A leucine near the end of a short helix, flanked by a phenylalanine and a methionine from another helix, marked a hydrophobic patch on the target, a DeoR family transcriptional regulator from Bacillaceae (possibly just one domain of it). The binder was a nanobody, numbered here sequentially along its chain. All structures and binding effects described below came from prediction, and none was measured.

Target sequence: MLQEQRHHMIESFLKQQKAVKASELATLLDVSIDTIRRDFEVLEKNGIIKKVHGGAILKQKKILLLINFITIEKLKIWRKSKRLL

Starting nanobody: QVQLQESGGGLVQAGGSLRLSCKASGITRSIDTMTWYRQAPGKERELVALIHPNYGPYTVDSVKGRFTISRDNVQNTVYLEMNNLKPEDTAVYYCNAKNIRRGLSYWGQGTQVTVSS

Backbone model:
Amino acid sequence: MLQEQRHHMIESFLKQQKAVKASELATLLDVSIDTIRRDFEVLEKNGIIKKVHGGAILKQKKILLLINFITIEKLKIWRKSKRLL
Amino acid sequence: QVQLQESGGGLVQAGGSLRLSCKASGITRSIDTMTWYRQAPGKERELVALIHPNYGPYTVDSVKGRFTISRDNVQNTVYLEMNNLKPEDTAVYYCNAKNIRRGLSYWGQGTQVTVSS
């Protein structure tokens, strides 16, 4: 798997989840944990993610315009359902 | 142990369609991820599509719009719907099942897909 393709997959997964674990990604993508750690180094240097203990979260500002719209709509739905429960 | 059985491969003309199936049996309750890989002659094995409850269905860019992965949790079966097939899609397709929290991975034996021009 090319590094560029793998980075695209990691970004896609972070858009769907708040955080990812390095060990889970290594198993999911069939690569070594050191490969994922190197991917995180590159993605963090490019301002796309923030490394956290054992994983990463999404940080990219310019990508957030479209993602923020979708996220805000999901949060509105989630807040409504929480108040009814 | 988990056992995986692929089916649905074969010979098809370019532009045609195939549906691959992979049935999981054995101790399947711990499986969280089902994945399709492919390996063309002389090339490394590559991920094609995966399905996970939280990471959703995902297909790689080279097959996006043509291939669709889906899963039947009742029958423990994953499918790969392949449309508008091209000669470069020719490969052995492998089913893979994972528990990513525990680092477990299981492989099928593969099914041949051949796309003629």
């Amino acid at each position: 798997m090319l590094q560029e393709q793998r980075h695209h997959m990691i970004e896609s997964f972070l858009k769907q989840q708040k955080a990812v674990k390095a060990s889970e990604l290594a198993t999911l993508l069939d690569v070594s944990i050191d490969t994922i750690r190197r991917d995180f180094e590159v993605l963090e240097k490019n301002g796309i993610i923030k490394k956290v203990h054992g994983g990463a979260i999404l940080k990219q500002k310019k990508i957030l315009l479209l993602i923020n719209f979708i996220t805000i709509e999901k949060l509105k739905i989630w807040r409504k359902s929480k108040r009814l429960l | 142990q988990v056992q995986l059985q692929e089916s649905g491969g074969g010979l098809v003309q370019a532009g045609g369609s195939l549906r691959l199936s992979c049935k999981a049996s054995g101790i399947t309750r711990s499986i969280d991820t089902m994945t399709w890989y492919r390996q063309a002659p002389g090339k490394e094995r590559e991920l094609v599509a995966l399905i996970h409850p939280n990471y959703g269905p995902y297909t790689v860019d080279s097959v996006k719009g043509r291939f669709t992965i889906s899963r039947d949790n009742v029958q423990n079966t994953v499918y790969l719907e392949m449309n508008n097939l091209k000669p470069e899609d020719t490969a052995v397709y492998y089913c893979n099942a994972k528990n990513i929290r525990r680092g477990l991975s299981y492989w099928g034996q593969g099914t041949q897909v051949t796309v003629s021009s």

That leucine was target L28, and its neighbors were M9 and F13. Around them lay the target's polar Q16, Q17, E24, T27 and D30. The nanobody met this surface with CDR2, CDR3, part of CDR1 and several framework residues. Each mutant was compared with the reference, the best design up to that point, beginning with the starting sequence.

The first mutant was N54->Q + Y58->F + K98->L. In CDR2, N54 had made a backbone hydrogen bond with target Q17 and Y58 had rested on target M9 and F13, while K98 in CDR3 had lain against target T27 and L28. Predicted affinity decreased sharply. No reliable binding arrangement emerged, so the loss could not be traced to a particular contact.

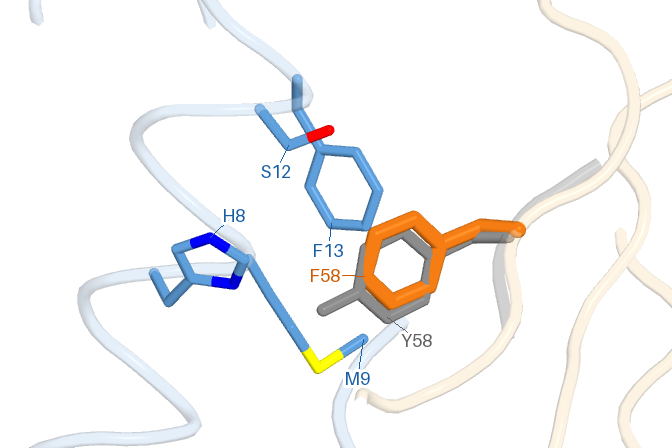
Y58->F on the reference pose near target H8, M9, S12 and F13, with the old side chain gray, the new one orange and target residues blue. Dashes in these pictures mark polar contacts in a single prediction; some don't hold up in repeat predictions, and the text doesn't count them.

Y55->W + Y58->G + G103->S replaced both CDR2 tyrosines and a CDR3 glycine that grazed target T27. Y55 had nestled among target F13, Q17, V20 and L28. The mutant came out far behind in the prediction, with its placement uncertain. Tryptophan may have been too bulky, and glycine left no side chain to cover target M9 and F13.

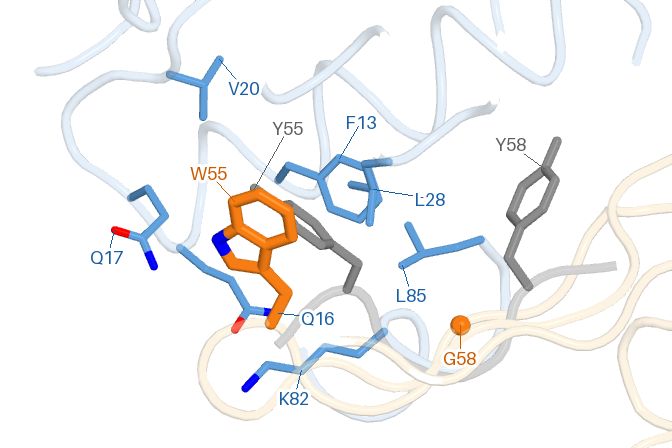
Y55->W and Y58->G, with target F13, Q16, Q17, V20 and L28.

Y58->F + I100->T changed the ring over target M9 and F13 and a CDR3 isoleucine that touched target E24, T27 and L28. Predicted binding was reduced. F58 kept the tyrosine's partners and added target S12, while T100 retained T27 and L28 but lost E24. These modest shifts did not clearly explain the decline.

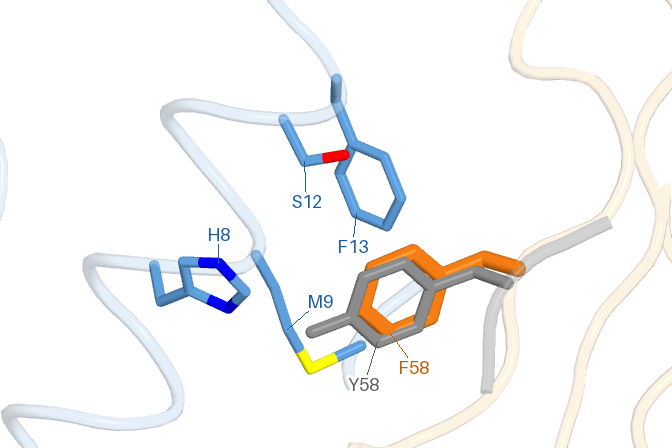
Y58->F beside target H8, M9, S12 and F13.

In L50->A + N99->S, the CDR2 leucine had leaned on target L28 and the CDR3 asparagine had only brushed target T27. The pair was computed to be strongly unfavorable, and the nanobody found no dependable position. Alanine plausibly left a gap beside the hydrophobic patch.

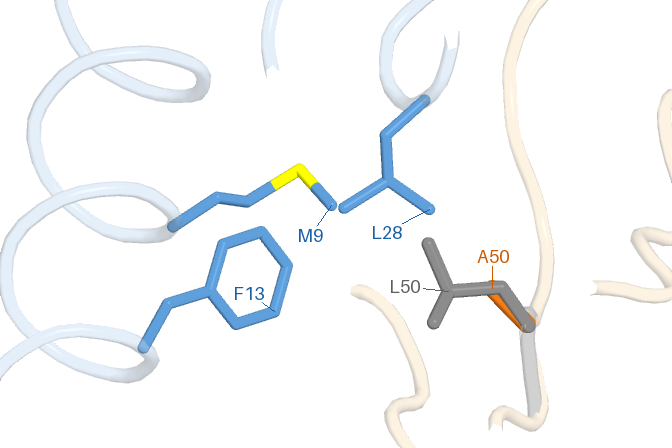
L50->A on the reference pose, with target M9, F13 and L28.

L50->R + Y55->T + G56->S altered two residues that touched target L28, along with a CDR2 glycine at the edge of target Q16. It was predicted to destabilize the complex severely, leaving the geometry unresolved. A charge against nonpolar surface and the removal of the Y55 ring were both possible costs.

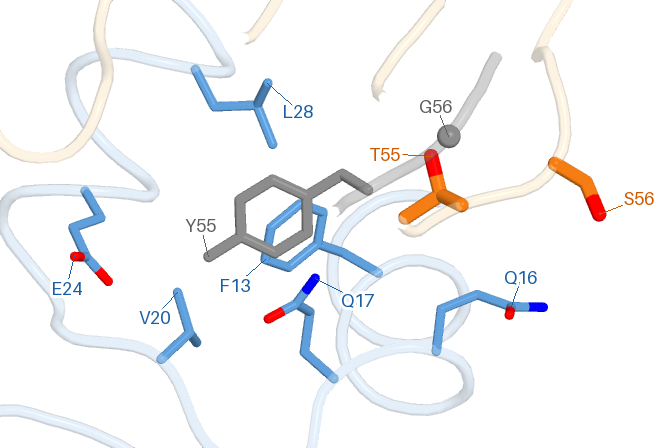
Y55->T and G56->S near target F13, Q16, Q17, V20, E24 and L28.

Next came L50->V + K98->F + G103->N, at positions that had met target L28, T27 or both. Predicted affinity fell steeply, and no trustworthy complex formed. Valine may have been too short, or a rigid ring may have fitted poorly where the flexible lysine had lain.

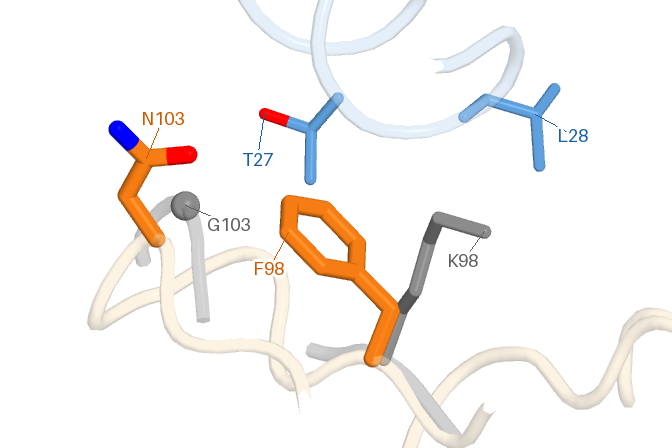
K98->F and G103->N on the reference pose, beside target T27 and L28.

L50->Y + N54->T + Y58->K changed the CDR2 residues facing target L28, Q17 and the M9/F13 pair, respectively. This mutant finished well behind in the prediction and could not be placed with confidence. Tyrosine might have crowded the patch, while lysine would have traded a flat ring for a charged chain.

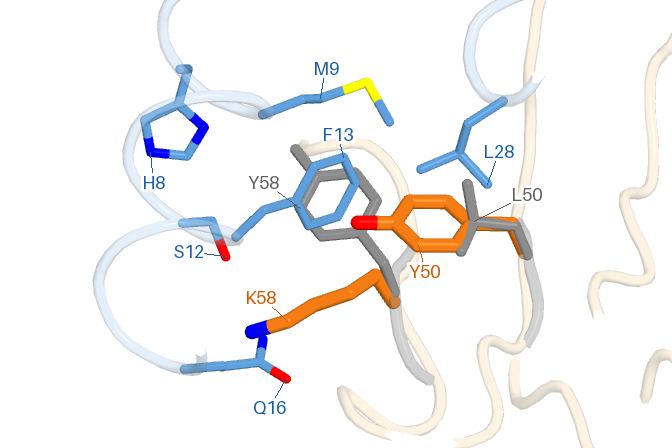
Y58->K and L50->Y on the reference pose, with target M9, S12, F13 and L28.

L50->F + K98->Q + R101->Y replaced two neighbors of target L28 and a CDR3 arginine that formed a salt bridge with target E24 but sat near the like charge of target K21. Predicted binding was greatly reduced, with no settled orientation. Any relief of that repulsion was perhaps outweighed by losing the salt bridge or by the bulk at position 50.

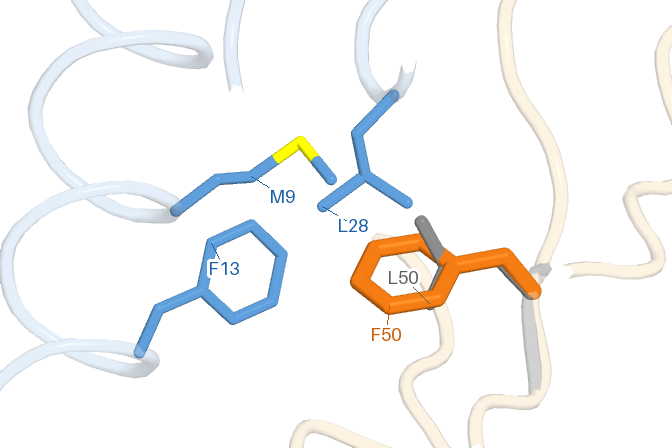
L50->F on the reference pose, near target M9, F13 and L28.

T33->A + L50->I involved a CDR1 and a CDR2 residue that both pressed against target L28. Predicted affinity increased, and the mutant became the reference. I50 held the contact with L28, while A33 only skimmed it. Isoleucine keeps leucine's size but branches nearer the backbone, which may have improved the fit, although the smaller residue at 33 could also have helped.

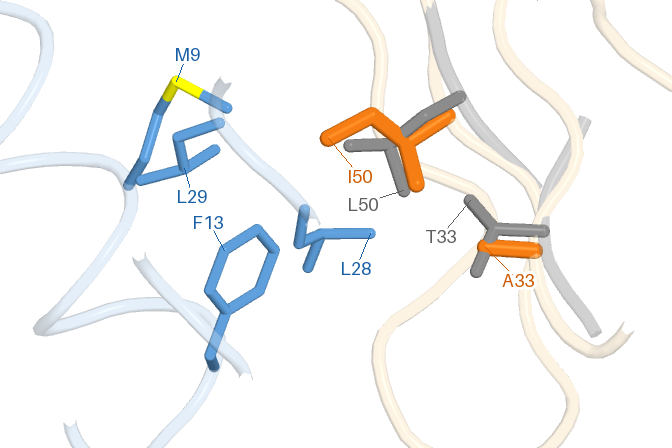
L50->I and T33->A, with target M9, F13, L28 and L29.

In this reference, Y55 touched target F13, V20, L25 and L28 and hydrogen-bonded to target E24, while I100 met target E24, T27 and L28. Y55->R + I100->V was computed to be highly unfavorable. No clear binding mode remained, possibly because arginine suited the tyrosine's largely nonpolar surroundings poorly.

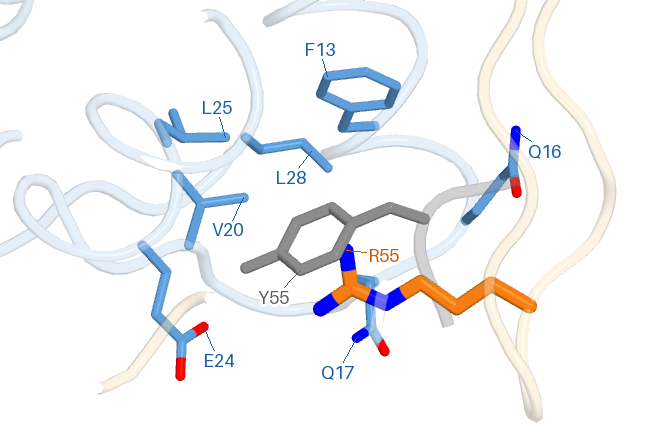
Y55->R on the reference pose, among target F13, V20, E24, L25 and L28.

N54->T + Y55->Q + S105->G changed the same tyrosine, the asparagine lying against target Q17, and a CDR3 serine with no lasting target contact. It was predicted to destabilize the complex greatly, and its position was indeterminate. Glutamine can form hydrogen bonds, but it probably could not replace the ring's broad surface.

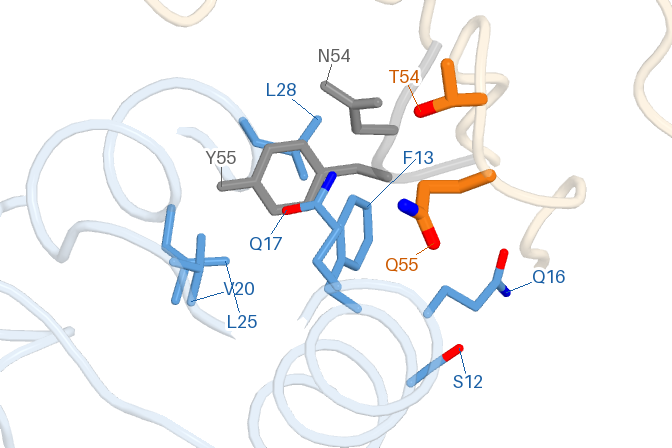
Y55->Q and N54->T near target F13, Q16, Q17, V20 and L28.

With N54->T + G56->N + K98->R, the old residues had touched target Q17, Q16 (lightly), and T27 and L28, respectively. The mutant came out behind in the prediction. N56 hydrogen-bonded to target Q16 and Q17, R98 bonded to the target T27 backbone and formed a salt bridge with target D30, and framework D61 reached target H8. However, T54 disengaged, R98 left L28, Y58 left target M9, and framework L47 left target M1. The new polar bonds apparently did not repay the lost hydrophobic contact.

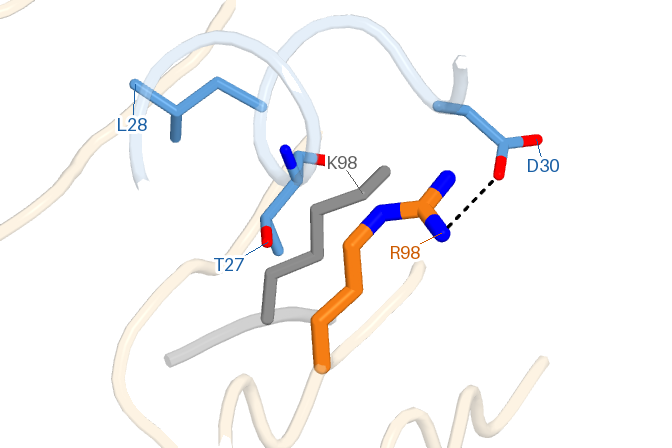
K98->R with target T27, L28 and D30.

I50->H + G56->N + Y58->K altered the isoleucine on target L28, the glycine near target Q16, and the tyrosine spanning target M9, S12 and F13. Predicted affinity dropped heavily, and no credible arrangement was found. Two polar side chains facing the hydrophobic patch were a likely cause.

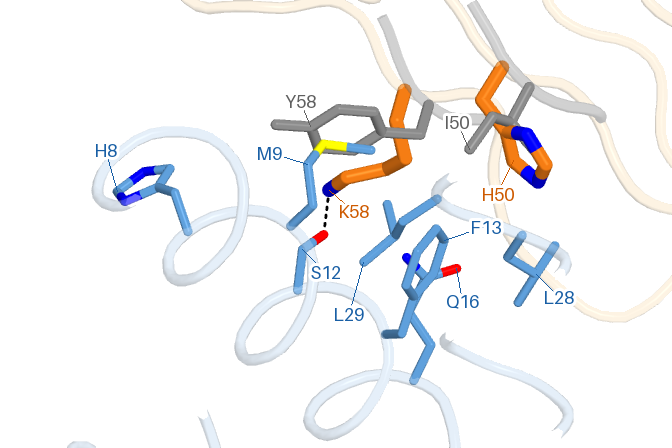
Y58->K and I50->H near target M9, S12, F13 and L28.

Y58->Q + L104->S paired that tyrosine with a CDR3 leucine in faint contact with target T27. The combination was computed to be unfavorable. Q58 kept only target F13, and S104 remained peripheral. I50 picked up target M9 and D61 touched target Q5, but these seemingly did not make up for the missing ring.

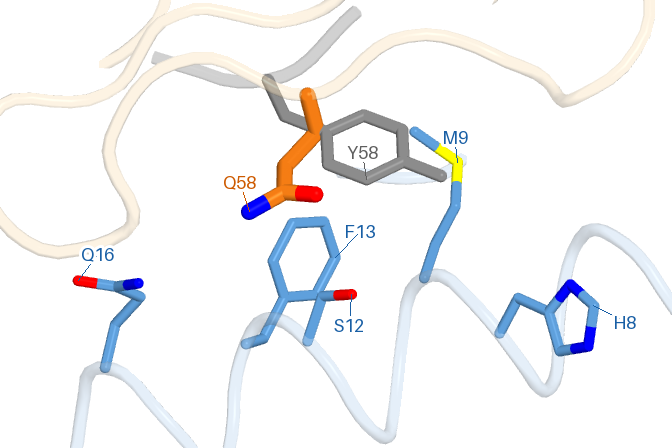
Y58->Q beside target H8, M9, S12, F13 and Q16.

Y55->R + N96->P changed the tyrosine lodged by target F13, V20, E24, L25 and L28, and a CDR3 asparagine with no steady partner. Predicted binding was reduced. The nanobody shifted, letting R55 touch target Q17, bond to the target A19 backbone and form a salt bridge with E24. Other contacts appeared, including I50 with F13, but position 55 lost its hydrophobic partners and Y58 lost target M9. The salt bridge seemed a poor exchange.

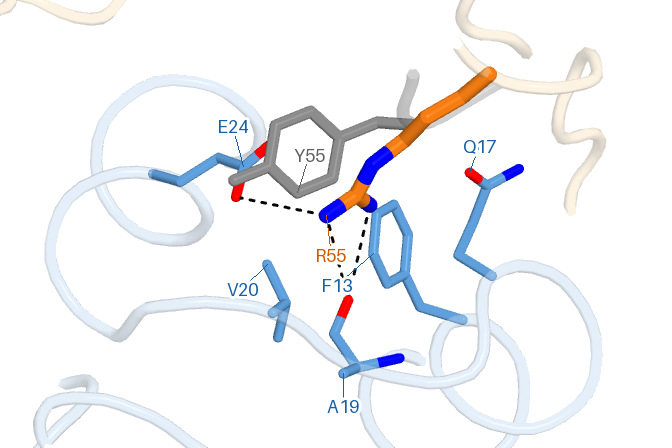
Y55->R with the old binder overlaid on the new pose, near target F13, Q17, A19, V20 and E24.

G56->R + Y58->F + I100->T replaced the glycine near target Q16, the tyrosine on target M9, S12 and F13, and the isoleucine on target E24, T27 and L28. The mutant came out ahead in the prediction and became the reference. F58 added Q16, while R56 and T100 made backbone hydrogen bonds with target Q17 and with T27, respectively. N54 moved from Q17 to bond with E24, and Y55 bonded to the target K21 backbone. Y58->F + I100->T had been computed to be unfavorable in the starting design, so R56, the inherited A33 and I50, or their combination presumably made the difference.

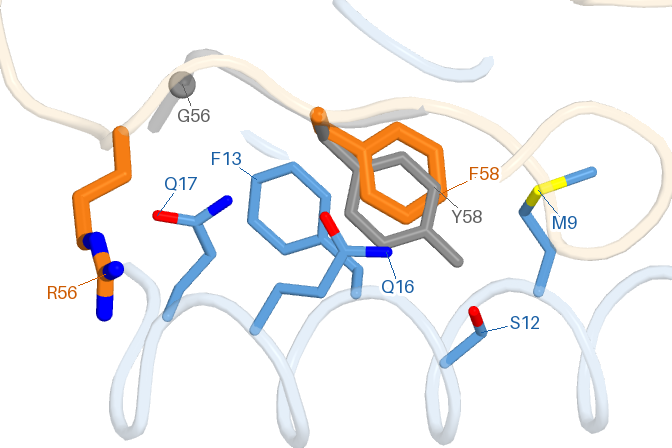
Y58->F and G56->R with the old binder overlaid on the new pose, near target M9, S12, F13, Q16 and Q17.

S30->D + A33->G + N99->D lay at the margins: the nanobody's S30 in CDR1 had no steady contact, A33 skimmed target L28, and N99 brushed target T27. It was predicted to stabilize the complex and was carried forward as the reference. Neither the new aspartate at 30 nor G33 engaged the target, and D99 stayed marginal. K98 gained a hydrogen bond to the T27 backbone, while F58 and T59 lost target Q16. The contacts did not explain the gain, which may have reflected loop shape or overall charge.

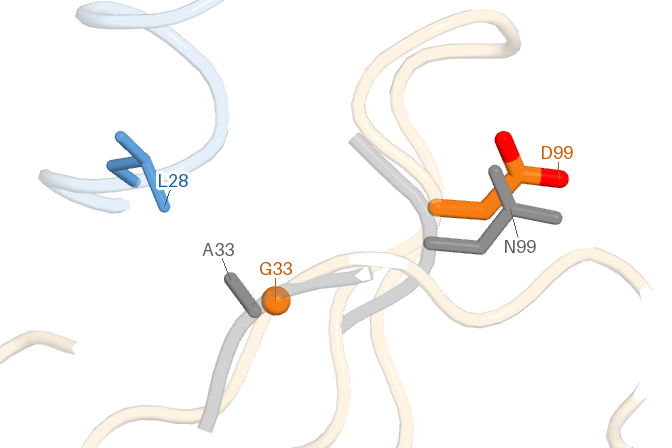
N99->D and A33->G, with target L28.

Y55->S + K98->Q + S105->R changed the tyrosine, now hydrogen-bonded to target K21 and E24 while touching F13, Q17, V20 and L28, the lysine on target T27 and L28, and a serine grazing target D30. Predicted affinity decreased drastically, and the model offered no firm placement. Serine retained a hydroxyl but probably lacked the reach and surface of the ring.

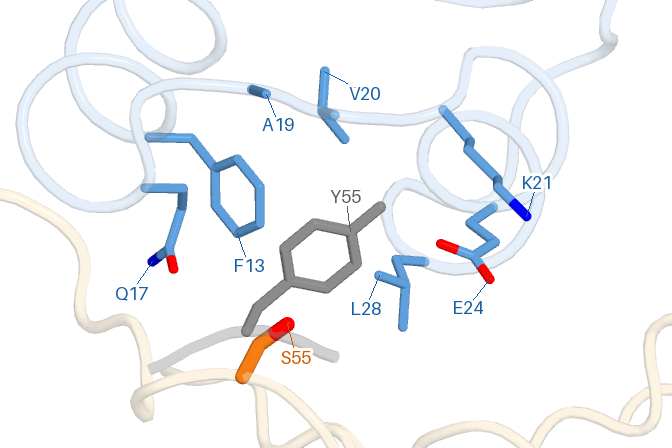
Y55->S on the reference pose, among target F13, Q17, V20, K21, E24 and L28.

The best design overall was therefore the reference carrying S30->D + T33->G + L50->I + G56->R + Y58->F + N99->D + I100->T. Its predicted binding was greatly improved over the start, and its interface was modelled with confidence.

Final nanobody: QVQLQESGGGLVQAGGSLRLSCKASGITRDIDGMTWYRQAPGKERELVAIIHPNYRPFTVDSVKGRFTISRDNVQNTVYLEMNNLKPEDTAVYYCNAKDTRRGLSYWGQGTQVTVSS

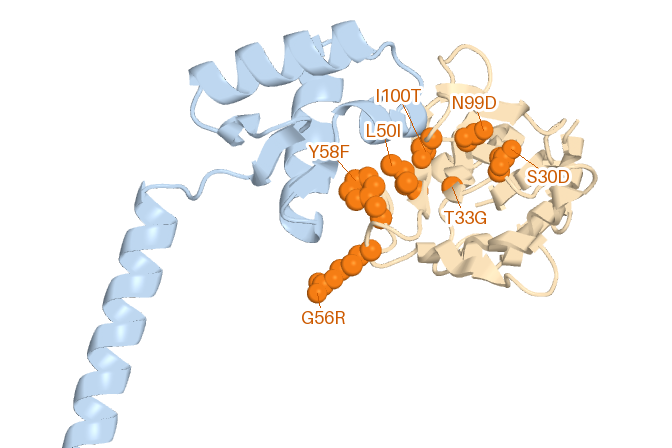
The final complex, with the target pale blue, the binder pale orange and side chains that differ from the start as orange spheres.

The predictions favored a binder that covered target M9, F13 and L28 with closely fitting side chains. That meant a medium-sized aliphatic residue at 50, isoleucine in the best design, and an aromatic ring at 58, supported by L47 and H52. Above all, they favored tyrosine at 55, whose ring met the hydrophobic surface while the residue also hydrogen-bonded to target K21 and E24. Every mutant that replaced it came out behind in the prediction, as did every one that replaced the long, flexible K98 beside target T27 and L28.

Around this core, the predictions favored hydrogen bonds from the binder's N54 to target E24, R56 to Q17, D61 to H8 and S12, and K98 to T27, with the compact T100 alongside and a small residue at 33. They disfavored mutants with smaller, aromatic or polar residues at 50, those without a ring at 58, and those that gained a salt bridge at the expense of hydrophobic contact. Because every mutant combined substitutions, these preferences remained inferences from the pattern as a whole.